The target is the phosphocarrier protein HPr from the Terrabacteria group.

Target sequence: MPEARVILKNPSGLHARPAAVFVQAANGFTADIILQRDGKEANGKSILAVMGLGAKCGTELVIRAEGEDADQALVTLVELVQAGLGEAS

Starting minibinder: MHVGLLFQLSPITFPYEVELDDGRDVVVEARYDEDGELYLAAEMFEDSDAPVTRQQKRDILAAIKAFQ

Predicted starting complex, target first:
Amino acid sequence: MPEARVILKNPSGLHARPAAVFVQAANGFTADIILQRDGKEANGKSILAVMGLGAKCGTELVIRAEGEDADQALVTLVELVQAGLGEAS
Amino acid sequence: MHVGLLFQLSPITFPYEVELDDGRDVVVEARYDEDGELYLAAEMFEDSDAPVTRQQKRDILAAIKAFQ
Repeated sequence: MPEARVILKNPSGLHARPAAVFVQAANGFTADIILQRDGKEANGKSILAVMGLGAKCGTELVIRAEGEDADQALVTLVELVQAGLGEAS
Repeated sequence: MHVGLLFQLSPITFPYEVELDDGRDVVVEARYDEDGELYLAAEMFEDSDAPVTRQQKRDILAAIKAFQ
């Protein structure tokens, strides 16, 4: 299963608006998307699940993807996280 | 109470961020049933594990309906 590690850079972490940016992008792919933080797992296409990780600025996330467009999904989602999920720094 | 659409998840599902009068933020998943009536399928506070109360859910739903 393809995966990537990335660190949250935006001040709010996975609050509602940054989480929405991630989830909206993830729902554009057919691959299954899983976010992991320490021992917690979330469906990356579910905004409440993603928010429920409680991840803050500086937290390392693992993004896992499985499906025909999994590699493309990982590239896009990593770039969004590295760019701050739409939140100005 | 302030209501903001986050995005359209599906033809019938719309997550909102709602700021309560006490300043706490709640994210809800608003969804249309088979009769076209809006209901809250899920709710959570952004910064607390506290449950969203029945009265809060009623107030939030009314505010979303008025926003639309």

All structures and outcomes described here are computed predictions, and none is an experimental measurement.

The first variant changes binder alanine 42 to leucine and glutamate 46 to arginine. Ala42 grazes target Leu48, while Glu46 lies against target Ala16 and Met51 and hydrogen-bonds to the Ala16 backbone. The modelled interface deteriorates sharply relative to the starting design, which remains the reference. No reliable binding geometry emerges, possibly because arginine cannot accept that bond or leucine is too bulky.

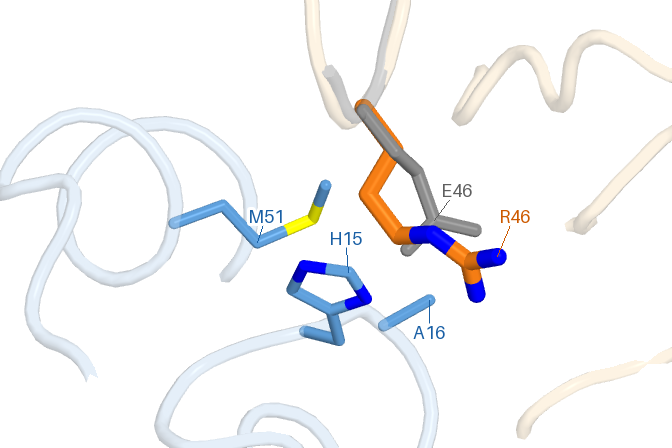
Glutamate 46 (gray) to arginine (orange), overlaid on the reference pose, with target His15, Ala16 and Met51 (blue). Each close-up shows one of several predicted models, with close polar atoms joined by dashes; a bond that most other predictions lack is treated as absent in the text.

Binder phenylalanine 7 to isoleucine is paired with glutamate 43 to leucine. Phe7 rests on target Ala20, Val23 and Gln24, and Glu43 brushes target Leu48. The pair is predicted to weaken binding greatly. The binder cannot be placed confidently; isoleucine may cover the target helix less well than a ring.

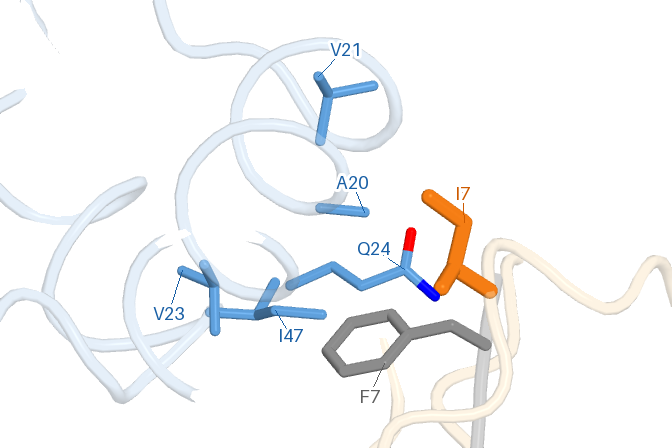
Phenylalanine 7 to isoleucine, near target Ala20, Val23 and Gln24.

Changing binder glutamate 43 to tyrosine and glutamate 46 to leucine alters the residues beside target Leu48 and against target Ala16 and Met51, respectively. This is predicted to be very harmful. The pose is uncertain, perhaps because a leucine side chain cannot hydrogen-bond to the target backbone.

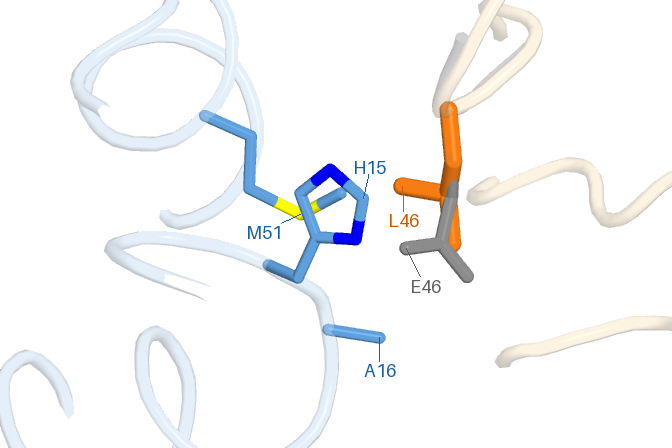
Glutamate 46 to leucine, with target His15, Ala16 and Met51.

Binder glutamate 17 to aspartate accompanies aspartate 47 to glutamine. Glu17 contacts target Ala16 and forms a salt bridge with target Arg17; Asp47 hydrogen-bonds to target His15. The modelled interface deteriorates. The shorter Asp17 scarcely reaches its partners and Gln47 holds no lasting contact, so either loss could be responsible.

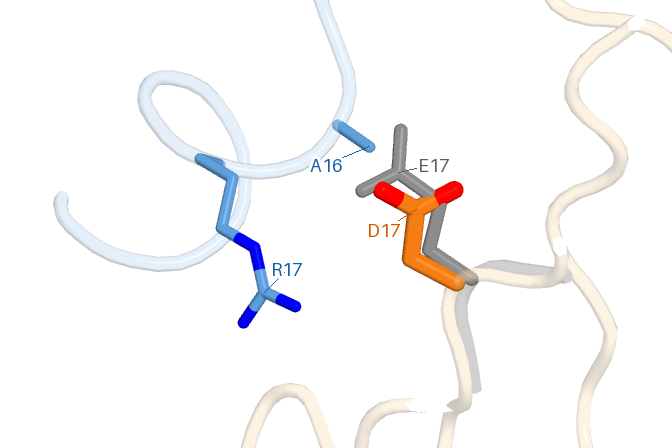
Glutamate 17 to aspartate, with target Ala16 and Arg17.

Binder glutamate 29 to valine replaces a third-strand residue with no stable target contact. The change is predicted to strengthen binding, and the variant becomes the reference. Val29 lightly touches target Ile47 and Leu48, a hydrophobic patch that probably suits a nonpolar neighbour better than a carboxylate.

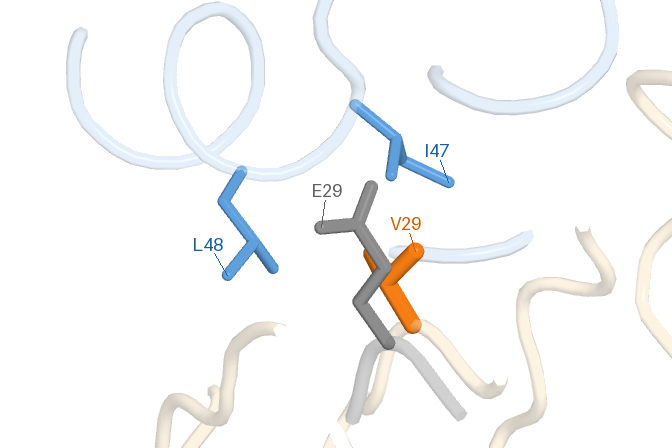
Glutamate 29 to valine, with target Ile47 and Leu48.

Next, binder valine 27 to tryptophan joins alanine 42 to isoleucine. Val27 sits against target Leu48 and Met51, and Ala42 just reaches that leucine. Predicted binding is much weaker. No dependable pose is found, suggesting that the sheet lacks room for one or both larger side chains.

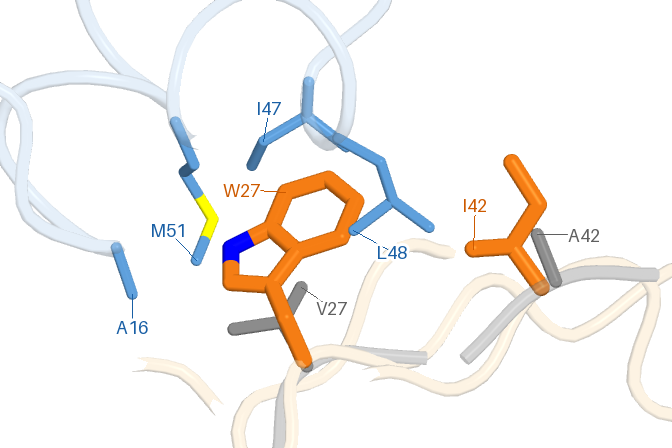
Valine 27 to tryptophan and alanine 42 to isoleucine, overlaid on the reference pose, with target Ala16, Ile47, Leu48 and Met51.

Binder glutamate 17 to leucine comes with glutamine 55 to arginine. Glu17 touches target Ala16 and pairs with target Arg17, whereas helical Gln55 has no regular target partner. The modelled interface improves, and both changes are kept. Leu17 lies against the same target residues without a salt bridge; binder Val27 gains target Ile47, and binder Leu6 loses target Ala16. Nonpolar packing may outweigh the ion pair, while Arg55 remains unengaged.

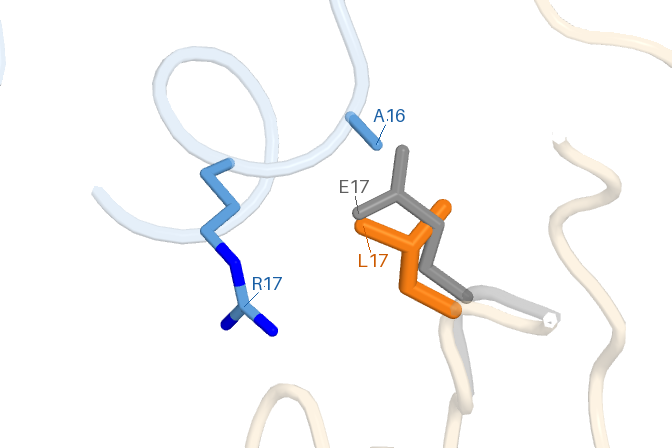
Glutamate 17 to leucine, with target Ala16 and Arg17.

Binder glycine 4 to glutamate and tyrosine 32 to lysine affect strand positions without persistent target contacts. Together they are predicted to be harmless but of no clear benefit, and the reference stands. Glu4 forms a salt bridge with target Arg17, and Lys32 finds no partner. The bridge may be worth little, or Lys32 may offset it.

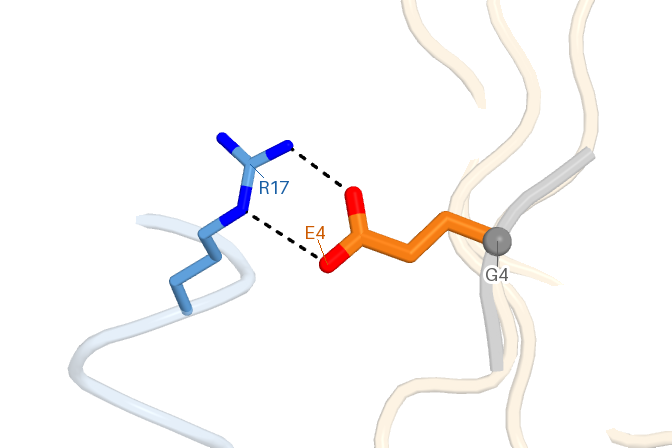
Glycine 4 to glutamate, with target Arg17.

Another variant changes binder leucine 9 to methionine and leucine 17 to phenylalanine. Leu9 contacts target Asn27, and Leu17 target Ala16 and Arg17. The combination is predicted to weaken binding. Met9 only skims target Val23 and Lys45, Phe17 keeps leucine's partners, and binder Val27 loses target Ile47. Looser packing is a plausible cause.

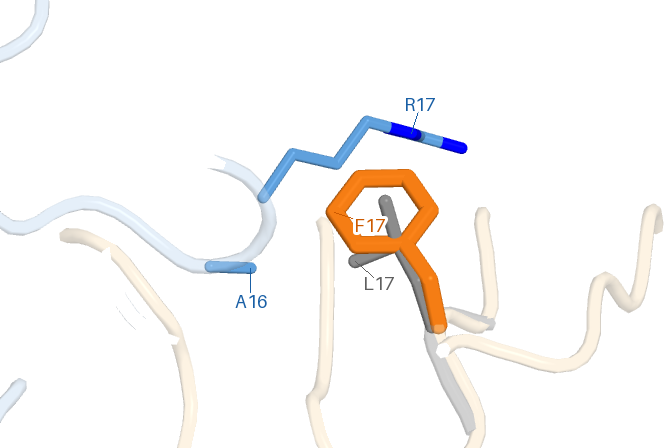
Leucine 17 to phenylalanine, with target Ala16 and Arg17.

Binder glycine 4 to glutamate returns alongside leucine 9 to glutamine. Of the old residues, only Leu9 engages the target, at Asn27. The changes are predicted to be helpful, and both enter the reference. Glu4 again pairs with target Arg17, while Gln9 hydrogen-bonds through its backbone to target Asn27 and also bonds to the backbone of target Lys45. These bonds may explain the gain, although neither change is tested alone.

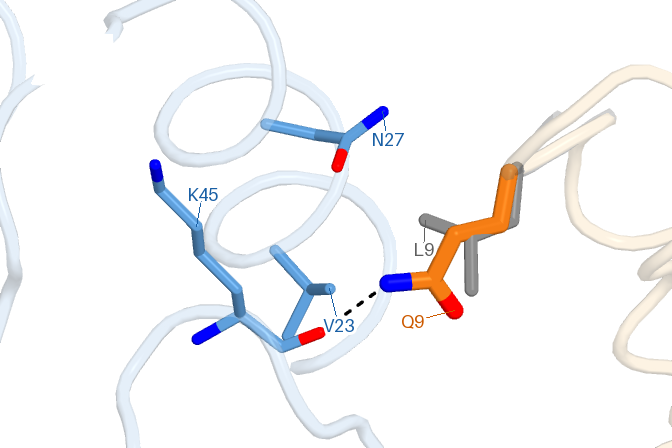
Leucine 9 to glutamine, with target Val23, Asn27 and Lys45.

Binder phenylalanine 7 to methionine and glutamate 43 to arginine replace the ring over target Ala20, Val23 and Gln24 and a marginal contact with target Leu48. The modelled interface deteriorates severely. The binder's placement is unresolved; flexible methionine may substitute poorly for a flat ring, though Arg43 could contribute.

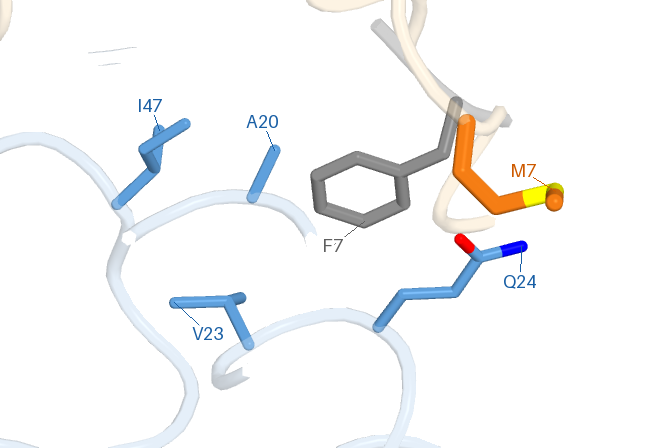
Phenylalanine 7 to methionine, overlaid on the reference pose, with target Ala20, Val23 and Gln24.

Binder phenylalanine 7 to glutamate, on that same target helix, is combined with aspartate 47 to asparagine, at the hydrogen bond to target His15. A large loss of binding is predicted. Glu7 meets target Ala20, Val21 and Gln24, and Asn47 hardly reaches the histidine. Binder Gln9 loses its bond to target Lys45, and binder Leu17 its packing. Charge on a largely nonpolar surface is probably costly.

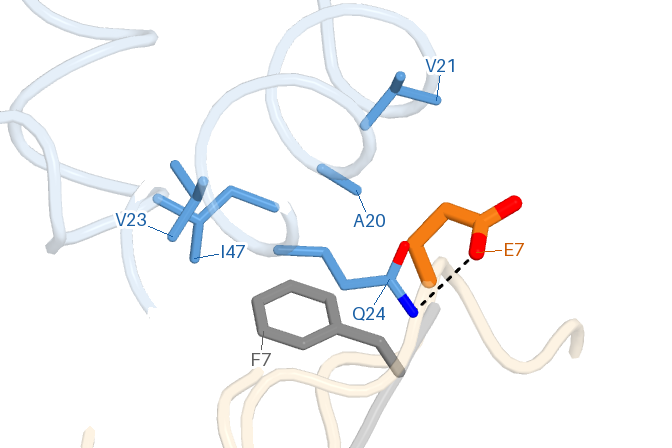
Phenylalanine 7 to glutamate, with target Ala20, Val21, Val23 and Gln24.

The same contacts are at stake in binder phenylalanine 7 to histidine with aspartate 47 to leucine. The pair is predicted to be highly harmful. The pose shifts: His7 hydrogen-bonds to target Gln24 and Asn27, Leu47 has no stable partner, and the binder loses its salt bridge to target Arg17 and packing against target Leu48. The new contacts apparently cannot compensate.

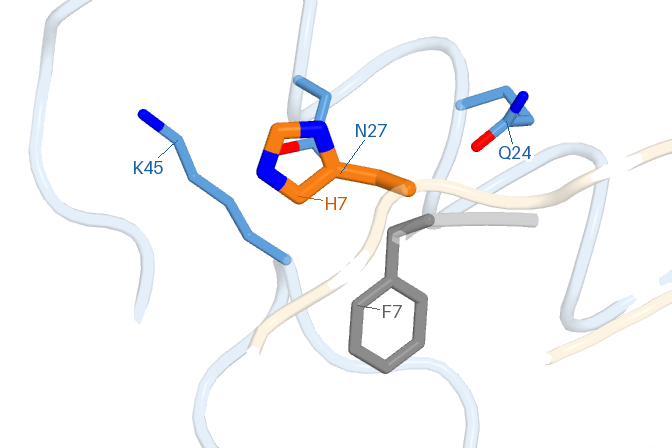
Phenylalanine 7 to histidine, with the old binder overlaid on the new pose, near target Gln24, Asn27 and Lys45.

Binder valine 27 to glutamate is tested with glutamate 46 to aspartate. Val27 now contacts target Ala16, Ile47, Leu48 and Met51; Glu46 touches target Met51 and bonds to target His15 and the Ala16 backbone. The modelled interface deteriorates greatly. Glu27 takes over those bonds, Asp46 only brushes target Ser12 and Ala16, and binder Met44 loses target Leu48 and Gly52. Disrupted hydrophobic packing and aspartate's shorter reach may both matter.

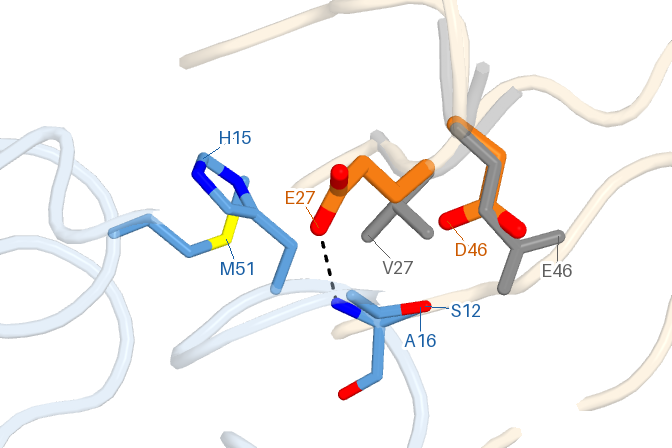
Valine 27 to glutamate and glutamate 46 to aspartate, with the old binder overlaid on the new pose, near target Ser12, His15, Ala16 and Met51.

Binder leucine 17 to glutamate reverts the residue lying against target Ala16 and Arg17. This single change is predicted to weaken binding. The salt bridge returns, but binder Glu46 loses its packing against target His15. With binder Glu4 already engaging the arginine, another carboxylate may not repay the cost of shedding water.

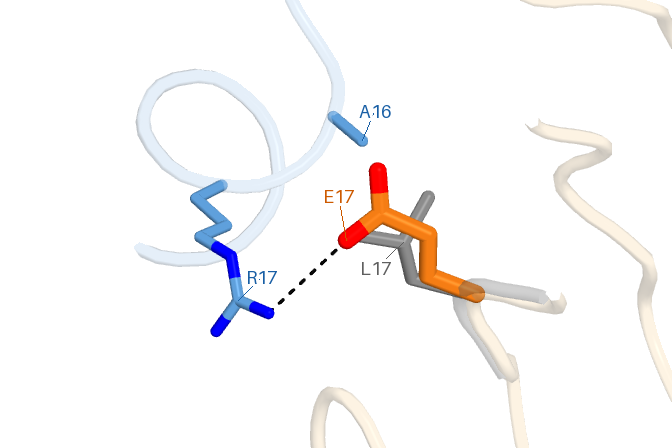
Leucine 17 to glutamate, with target Ala16 and Arg17.

Binder proline 15 to asparagine accompanies alanine 42 to glycine. Pro15 rests against target Ile47, and Ala42 grazes target Leu48. The modelled interface improves, and both changes carry forward. Each position keeps its contact, while binder Gln9 gains packing against target Asn27 and binder Leu17 loses target Ala16 and Arg17. These contacts do not clearly explain the gain.

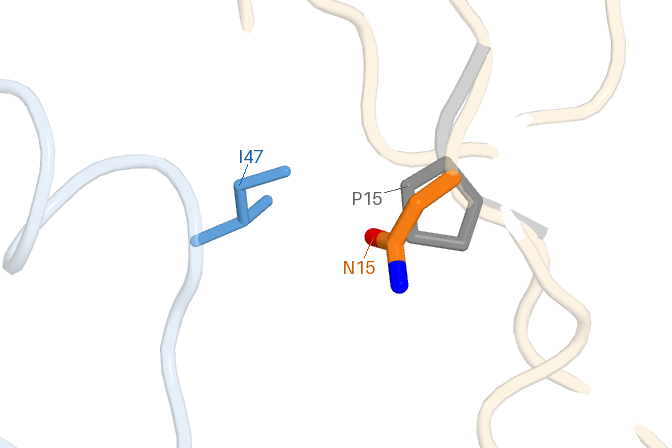
Proline 15 to asparagine, with target Ile47.

Binder glutamine 9 to glycine and aspartate 47 to alanine replace the hydrogen-bond partners of target Asn27 and Lys45 and of target His15, respectively. The changes are predicted to be harmful and are not retained. Gly9 scarcely meets target Asn27 and Ala47 makes no lasting contact, so lost polar interactions are the likely cause.

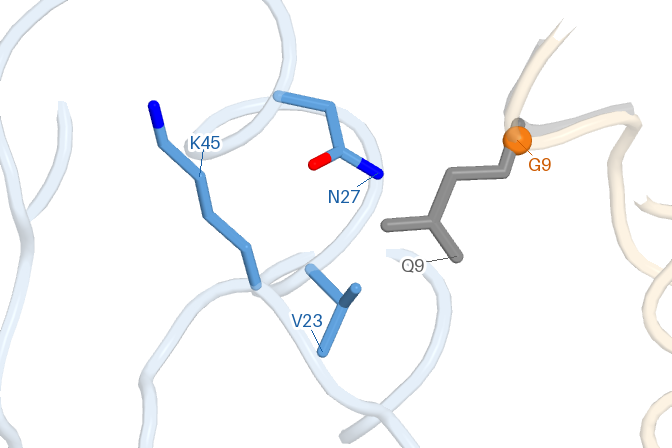
Glutamine 9 to glycine, with target Val23, Asn27 and Lys45.

The best design carries Glu4, Gln9, Asn15, Leu17, Val29, Gly42 and Arg55. Its interface is modelled confidently and is predicted to be far better than the starting one.

Final sequence: MHVELLFQQSPITFNYLVELDDGRDVVVVARYDEDGELYLAGEMFEDSDAPVTRRQKRDILAAIKAFQ

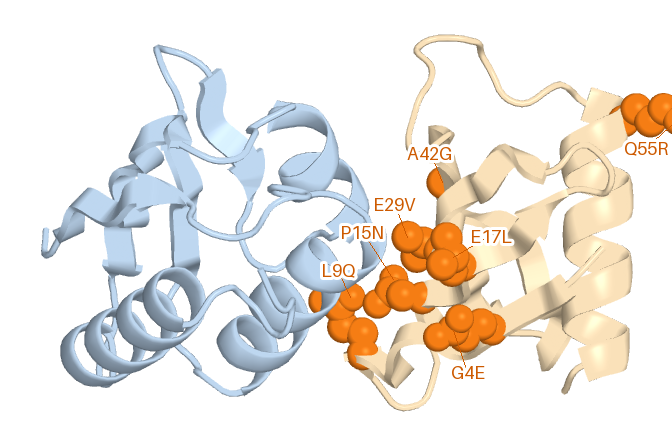
The final complex, with the target pale blue, the binder pale orange and side chains that differ from the start as orange spheres.

The predictions favor a nonpolar binder sheet with polar contacts around it. Binder Phe7 covers target Ala20, Val23 and Gln24, with binder Leu6 alongside, and binder Val27, Val29 and Met44 together cover target Ile47, Leu48 and Met51. Binder Glu46 and Asp47 hydrogen-bond to the target's Ala16 backbone and His15, binder Gln9 to target Asn27 and Lys45, and binder Glu4 pairs with target Arg17. Single changes support valine at binder position 29 and leucine at 17 over glutamate, so an extra salt bridge is not automatically a gain. The predictions disfavor replacing binder Phe7, Glu46 or Asp47, adding bulk or charge at 27, and enlarging 42, although each of these cautions rests on paired changes.